Client: The target is an anti-sigma factor antagonist from Streptosporangiaceae, possibly a single domain of it: MDPLHLTTSHRDGTVTVAVSGELDIATTELLRSHLLTLLREACGAPQASMIIEVSRLSFIDAAGLGILISVYNHAQRQHTPLRIAGVPPAMRRLLRITGLDGRLA

The starting design is a nanobody: QVQLVESGGGLVQPGGSLRLSCAASGFTISSSVMTWVRQAPGKGPEWIAVIIGDFSVNRTDSTKGRFTISRDNAKNTLYLQMTSLKPEDTALYYCAKIEGVRGDGIKDYRGPGTQVTVSS

The predicted pose of the binder on its target:
């Protein structure tokens, strides 16, 4: 088991959350709550943006994908730009299978 | 262990309808990623539809509006309602449980499938 680990950094109004380890139903709430807190802090700031960097994820399932979609949609509603960066090839294949590849790339 | 058994296939005329079923055991479908996949002779697998919790999506434009994925949680059974069937829908249809991505591969479990043949 590779524990979920989050690293958060801020630069010039952009917050980057690097995600490593396993993102599954047992760990998704940790990520969700952290990202939503950061989005609340960014709300109303015209230069704020967020990057979720996932190149070091070792496992992701449907619950993990659902959380990423939910956070992305939340960011769009509050007009905070958000992108998912570093998507590994296998994760990109899962996104294609689930029909989510156009939303998170 | 994880077991998936499809049923409901058969021979049908163009324009007809079928409802495919996938009985699942060894896990709870309501908390899983469930998919319908079809394999036509000489072609690669085509993911048709996905259901994840309350989220569902028809994966391909060619079946958009004609096929609907659903489930019955009490029966632990996945369904594919197929309408306006065309000869190009002829394929082996199977359901699959997607476990997720580990390393460089997608891990899944699949059933043996049920044949759908659309012919005049």
């Amino acid at each position: 088991m590779d524990p979920l680990h989050l690293t958060t950094s801020h630069r010039d109004g952009t917050v980057t959350v690097a995600v490593s380890g396993e993102l599954d139903i047992a760990t998704t709430e940790l990520l969700r709550s952290h990202l939503l807190t950061l989005l609340r802090e960014a709300c109303g700031a015209p230069q704020a943006s967020m990057i979720i960097e996932v190149s070091r994820l070792s496992f992701i399932d449907a619950a993990g994908l659902g959380i990423l979609i939910s956070v992305y949609n939340h960011a769009q509603r509050q007009h905070t730009p958000l992108r998912i960066a570093g998507v590994p090839p296998a994760m990109r294949r899962l996104l294609r299978i689930t029909g989510l590849d156009g939303r998170l790339a | 262990q994880v077991q998936l058994v499809e049923s409901g296939g058969g021979l049908v005329q163009p324009g007809g309808s079928l409802r495919l079923s996938c009985a699942a055991s060894g896990f709870t479908i309501s908390s899983s990623v469930m998919t319908w996949v079809r394999q036509a002779p000489g072609k690669g697998p085509e993911w048709i539809a996905v259901i994840i919790g309350d989220f569902s999506v028809n994966r391909t434009d060619s079946t958009k509006g004609r096929f609907t994925i659903s489930r019955d949680n009490a029966k632990n059974t996945l369904y594919l309602q197929m309408t306006s069937l065309k000869p190009e829908d002829t394929a082996l249809y199977y359901c699959a449980k997607i476990e997720g991505v580990r390393g460089d591969g997608i891990k899944d479990y699949r059933g043996p499938g049920t044949q759908v043949t659309v012919s005049s």

How does it sit?

Consultant: Its CDR3 does much of the work. V101 forms a backbone hydrogen bond with target I60 and nestles against target A90, M91 and L94, while R102 makes a salt bridge with target E22. I98 and I106 also meet target L94. Elsewhere, W47, V50 and R59 cover target R96 through G99, and V33 touches target A62.

These structures and binding effects are model predictions, so experiments might show otherwise. Numbering is sequential, without an antibody scheme, and residues are the binder's unless marked as the target's.

Client: What does V to I at position 33 do?

Consultant: The CDR1 valine rests on target A62. This candidate scores above the start and becomes the parent sequence, on which further substitutions are made. I33 keeps the same partner, so its extra carbon probably fills the space better.

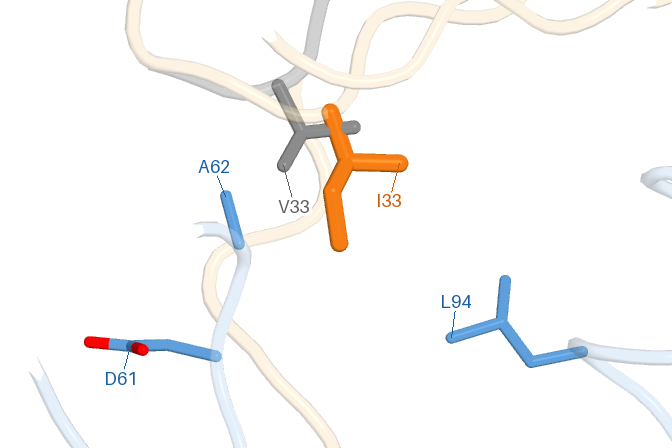
V to I at position 33 near target D61, A62 and L94, with the old side chain gray, the new orange and target residues blue. These views use one predicted model apiece and draw its polar contacts as dashes; the text goes by what most predictions agree on, which may be fewer bonds.

Client: And F to L at position 55?

Consultant: F55, in CDR2, only grazes target I69. The candidate ranks about the same, so the parent sequence stays. L55 meets target L100 and V57 reaches target T98, apparently an equivalent way of covering this patch.

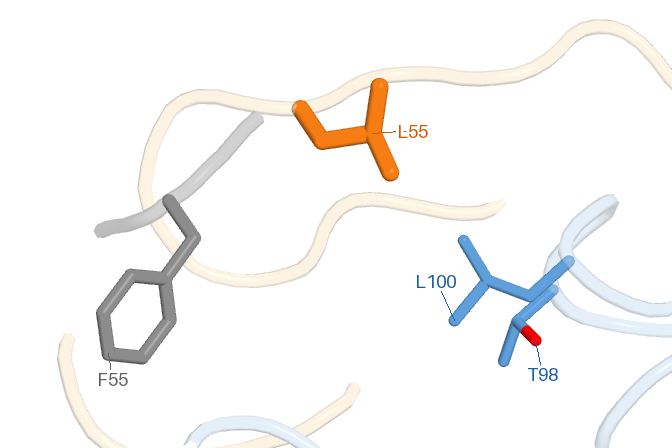
F to L at position 55 near target T98 and L100, with the old binder overlaid on the new pose.

Client: What about G to K at position 100?

Consultant: This CDR3 glycine lightly brushes target I60 and D61. The candidate is predicted to bind more weakly and is dropped. K100 does reach target F59, but a long, charged side chain may fit poorly in this part of the loop.

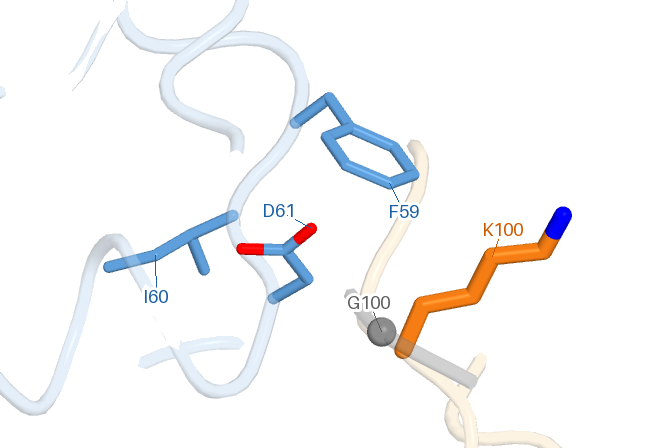
G to K at position 100 beside target F59, I60 and D61.

Client: How about S to G at position 31 with V to I at position 50?

Consultant: S31 in CDR1 skims target A62, and V50 in CDR2 sits against target T98. The pair scores level with the parent sequence and is not kept. G31 remains marginal, while I50 adds target L94 and I97 without a net benefit.

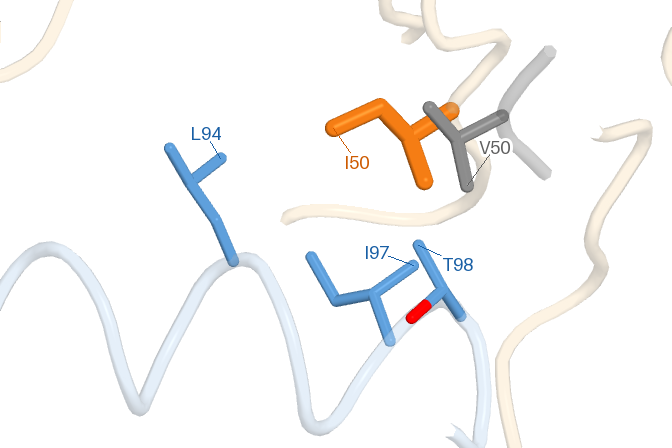
V to I at position 50 with target L94, I97 and T98.

Client: And G to F at position 100 with R to D at position 102?

Consultant: G100 lies near target I60 and D61; R102 pairs with target E22 and leans on target F59. This candidate ranks far worse and is discarded. It has no reliable predicted placement. Aspartate might repel target E22, or phenylalanine might crowd the loop.

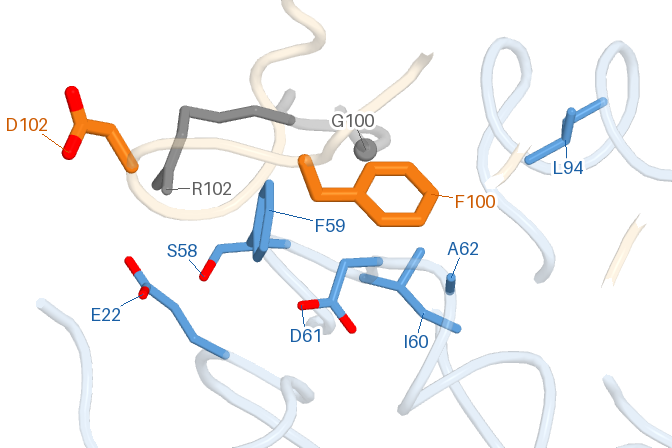
G to F at position 100 and R to D at position 102, overlaid on the earlier pose near target E22, F59 and D61.

Client: What follows from G to V at position 105 and I to L at position 106?

Consultant: In CDR3, G105 grazes target A90, and I106 lies against target R93 and L94. The result is a better predicted binder, and both substitutions carry forward. Their partners are unchanged, so the contacts do not explain the gain.

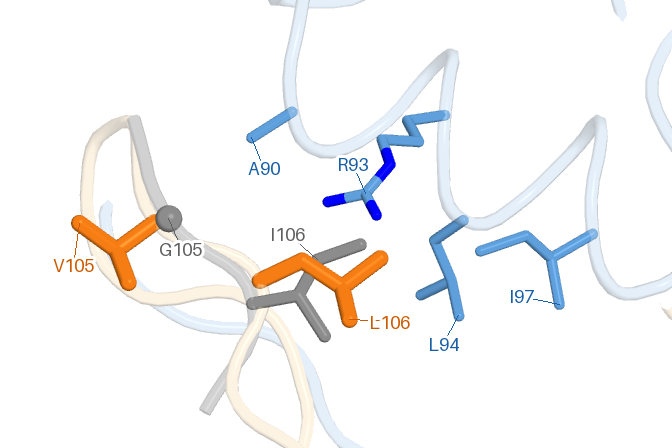
G to V at position 105 and I to L at position 106 near target A90, R93 and L94.

Client: Consider F to V at position 55, E to R at position 99 and V to W at position 105.

Consultant: F55 now rests on target I69 and L100. E99, in CDR3, skims target D61 and A62, and V105 skims target A90. The candidate scores far below the parent sequence, which stands. Its placement is too uncertain to read contacts from; the lost ring, reversed charge or added bulk could each matter.

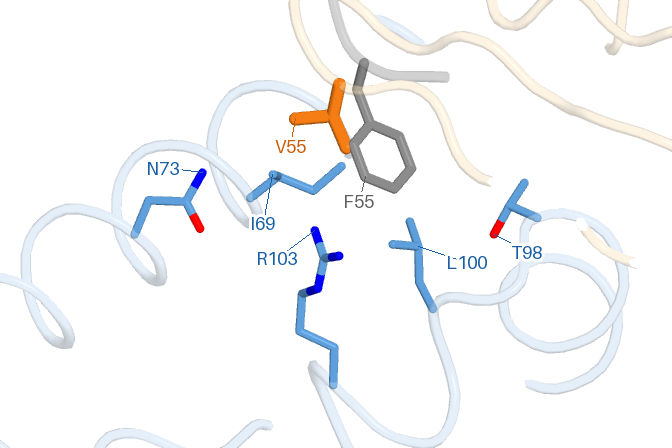
F to V at position 55 near target I69, N73 and L100.

Client: What about I to L at position 33, I to G at position 52 and G to M at position 100?

Consultant: I33 touches target A62, I52 in CDR2 covers target L65, and G100 brushes target I60 and D61. Predicted binding is much weaker, so none is kept. L33 adds target L65, and M100 meets target F59, I60, A90 and M91, but G52 makes no lasting contact. Losing that hydrophobic side chain may outweigh the additions.

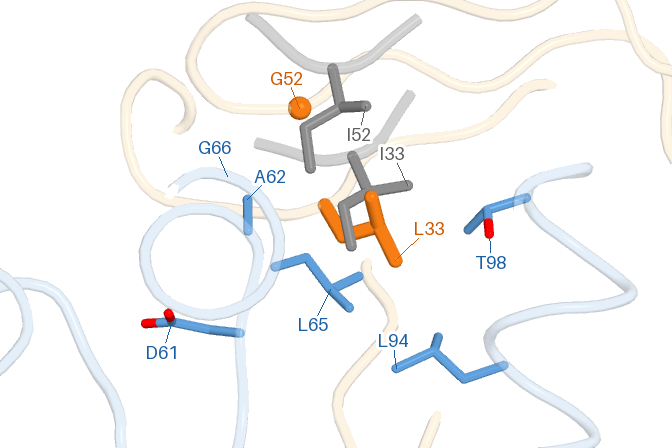
I to L at position 33 and I to G at position 52 near target A62 and L65.

Client: And F to Y at position 55 with V to W at position 57?

Consultant: F55 lies on target I69 and L100, while its CDR2 neighbor V57 hardly reaches target T98. This pair ranks better and enters the parent sequence. Y55 meets target I69 and S70. W57 covers target T98 and L100 and hydrogen-bonds to that threonine's backbone. This fuller coverage plausibly compensates for R59 losing target T98 and V101 losing target M91.

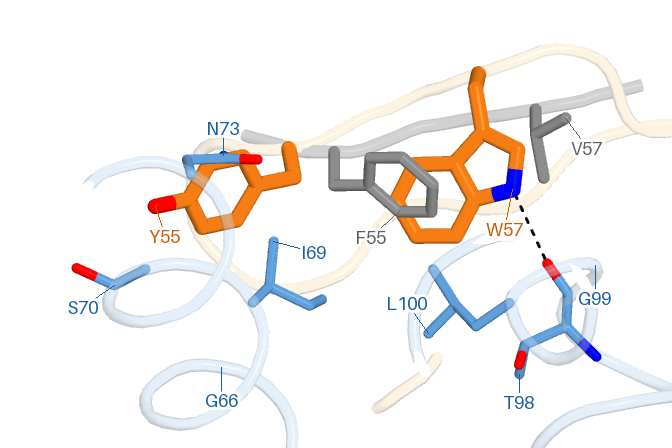
F to Y at position 55 and V to W at position 57 near target I69, S70, T98 and L100.

Client: How do W to E at position 57, I to L at position 98 and D to E at position 108 fare?

Consultant: W57 holds target T98 and L100. In CDR3, I98 touches target L94 and D108 has no steady partner. The candidate is a poorer predicted binder and is set aside. E57 forms a salt bridge with target R103, L98 adds target I97, and E108 stays free. Other CDR2 residues pick up target T98 and L100, but perhaps cannot replace the tryptophan.

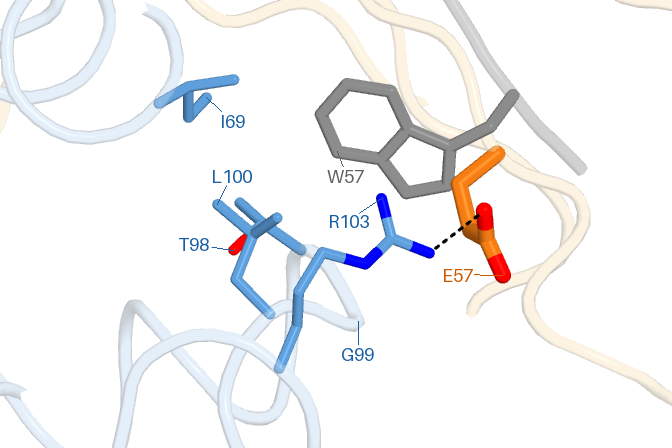
W to E at position 57 near target T98, L100 and R103.

Client: What of Y to V at position 55, I to L at position 98 and R to F at position 102?

Consultant: Y55 contacts target I69 and S70, I98 target L94, and R102 target E22 and F59. The set ranks far worse, leaving the parent sequence in place. V55 only grazes target N73, L98 keeps target L94, and F102 keeps target F59. Although V101 gains packing against target I60, losing the salt bridge and the tyrosine's contacts probably costs more.

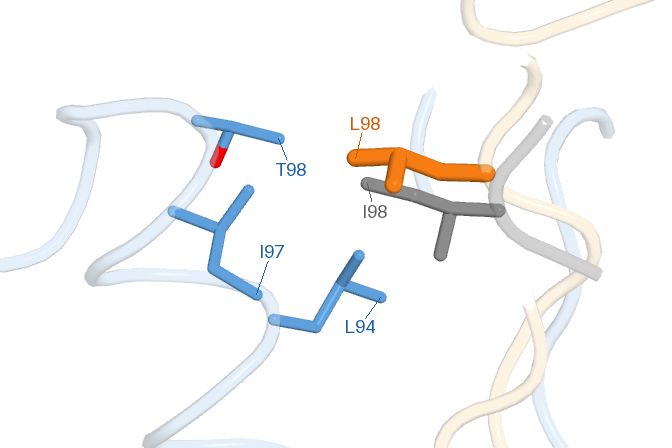
I to L at position 98 with target L94, I97 and T98.

Client: And I to L at position 52, G to P at position 100 and V to D at position 105?

Consultant: I52 sits against target A62 and L65; G100 brushes target I60 and D61, and V105 target A90. This candidate is predicted to bind more tightly and becomes the parent sequence. L52 keeps its partners, P100 meets target F59 and D61, and D105 skims target A90 and R93. I33, R59 and V101 gain packing against target L94, T98 and I60, respectively. Proline may steady the loop, though its contribution is not isolated.

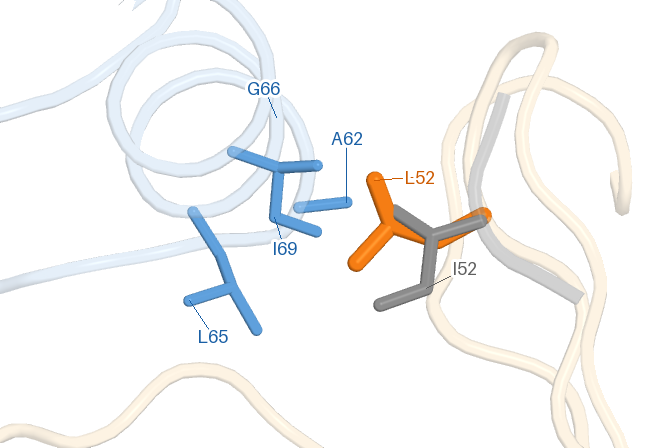
I to L at position 52 near target A62, L65, G66 and I69.

Client: What happens with I to V at position 33 and W to E at position 57?

Consultant: I33 spans target A62 and L94, and W57 engages target I69, T98 and L100. The pair scores far below the parent sequence and is dropped. V33 retains only target A62, E57 again pairs with target R103, and Y55 loses target S70. The salt bridge seems a poor trade for hydrophobic coverage.

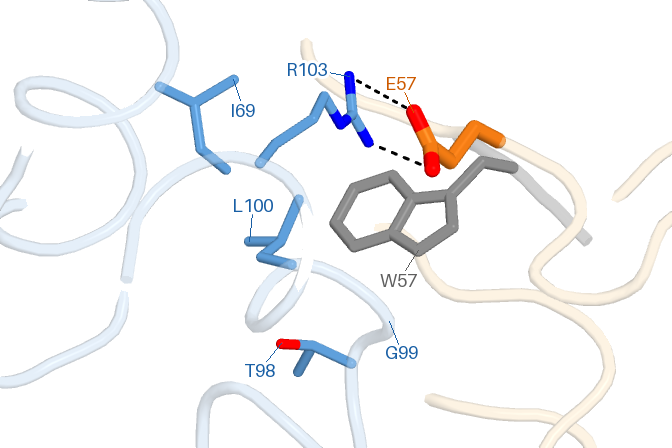
W to E at position 57 near target I69, T98, L100 and R103.

Client: How about I to Y at position 98, E to G at position 99 and D to E at position 108?

Consultant: I98 lies against target L94 and I97, while neither acidic residue has a steady partner. The candidate ranks better, and all three carry forward. Y98 keeps target I97, G99 stays unengaged, E108 forms a salt bridge with target R93, and V101 regains target M91. The bridge may help, but E108 lacks it in an earlier candidate, so it probably depends on the surrounding loop.

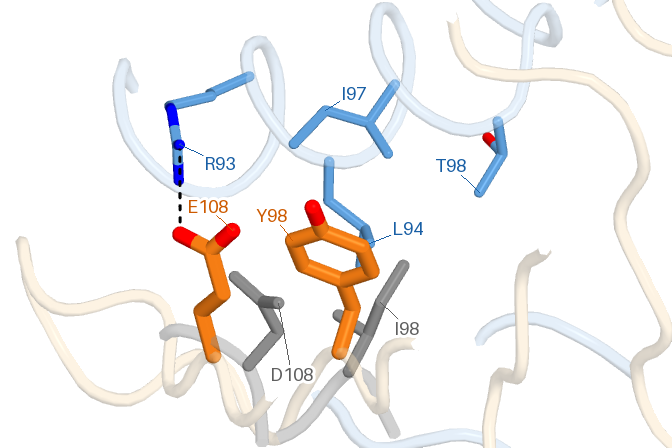
I to Y at position 98 and D to E at position 108 near target R93, L94 and I97.

Client: And P to R at position 100 with G to K at position 103?

Consultant: P100 rests on target F59 and D61, and G103 makes a backbone hydrogen bond with target S58. This is a poorer predicted binder, so the parent sequence stays. R100 keeps proline's partners, but K103 meets target R56 and P88 and bonds to the backbone of target A90 instead. L52 gains target I69, while V101's packing on target I60 and the salt bridges to target E22 and R93 disappear, suggesting that CDR3 shifts unfavorably.

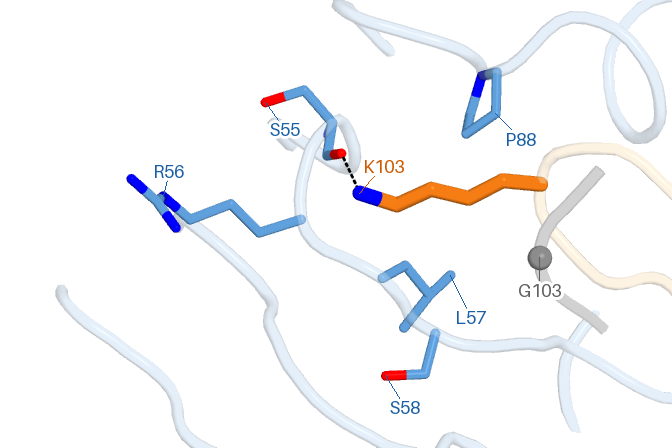
G to K at position 103 near target R56, S58 and P88.

Client: What about S to V at position 56, W to Q at position 57 and Y to I at position 98?

Consultant: S56 in CDR2 has no steady partner, W57 holds target T98 and L100, and Y98 touches target I97. The candidate ranks about the same and is not adopted. V56 stays free, Q57 hydrogen-bonds to target R103, I98 keeps target I97, and V101 loses target M91. Y55 takes over the tryptophan's packing and backbone hydrogen bond, which may cushion its removal.

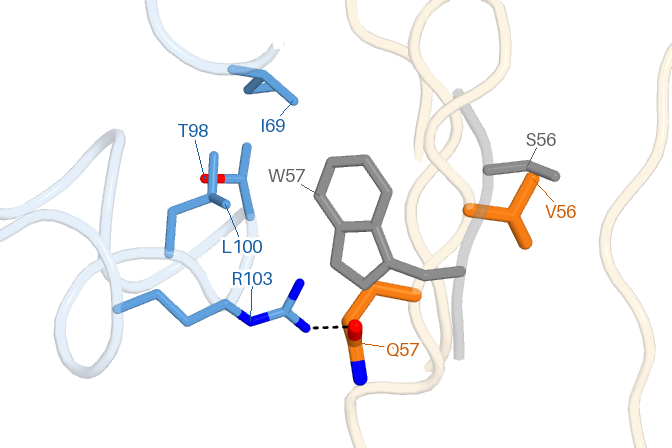
S to V at position 56 and W to Q at position 57 near target T98, L100 and R103.

Client: Which design is best overall?

Consultant: The parent sequence that introduces Y98, G99 and E108: QVQLVESGGGLVQPGGSLRLSCAASGFTISSSIMTWVRQAPGKGPEWIAVILGDYSWNRTDSTKGRFTISRDNAKNTLYLQMTSLKPEDTALYYCAKYGPVRGDDLKEYRGPGTQVTVSS

It also carries I33, L52, Y55, W57, P100, D105 and L106. It ranks far better than the start, and its interface is confidently predicted.

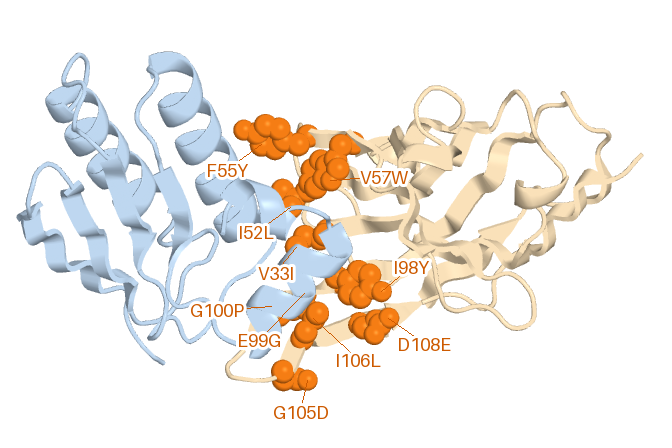
The final complex, with the target pale blue, the binder pale orange and side chains that differ from the start as orange spheres.

Client: So what does this target want from a binder?

Consultant: The predictions favor hydrophobic coverage of its helices: isoleucine at 33 against target A62, an aliphatic residue at 52 against target L65, and aromatics at 55 and 57 over target I69, T98 and L100, with some room for alternatives there. Nonpolar or aromatic side chains at 47, 50, 98, 101 and 106 cover the stretch from target A90 to T98.

They also favor polar anchors: R102 with target E22, E108 with target R93, and hydrogen bonds to the target backbone from R59, V101 and G103. Proline suits position 100, whereas every candidate with a long or bulky residue there ranks worse.

The predictions argue against glycine at 52, valine at 55, glutamate at 57, and replacing R102 or G103. Most of this comes from combined substitutions; only the gain from I33 and the loss from K100 are isolated.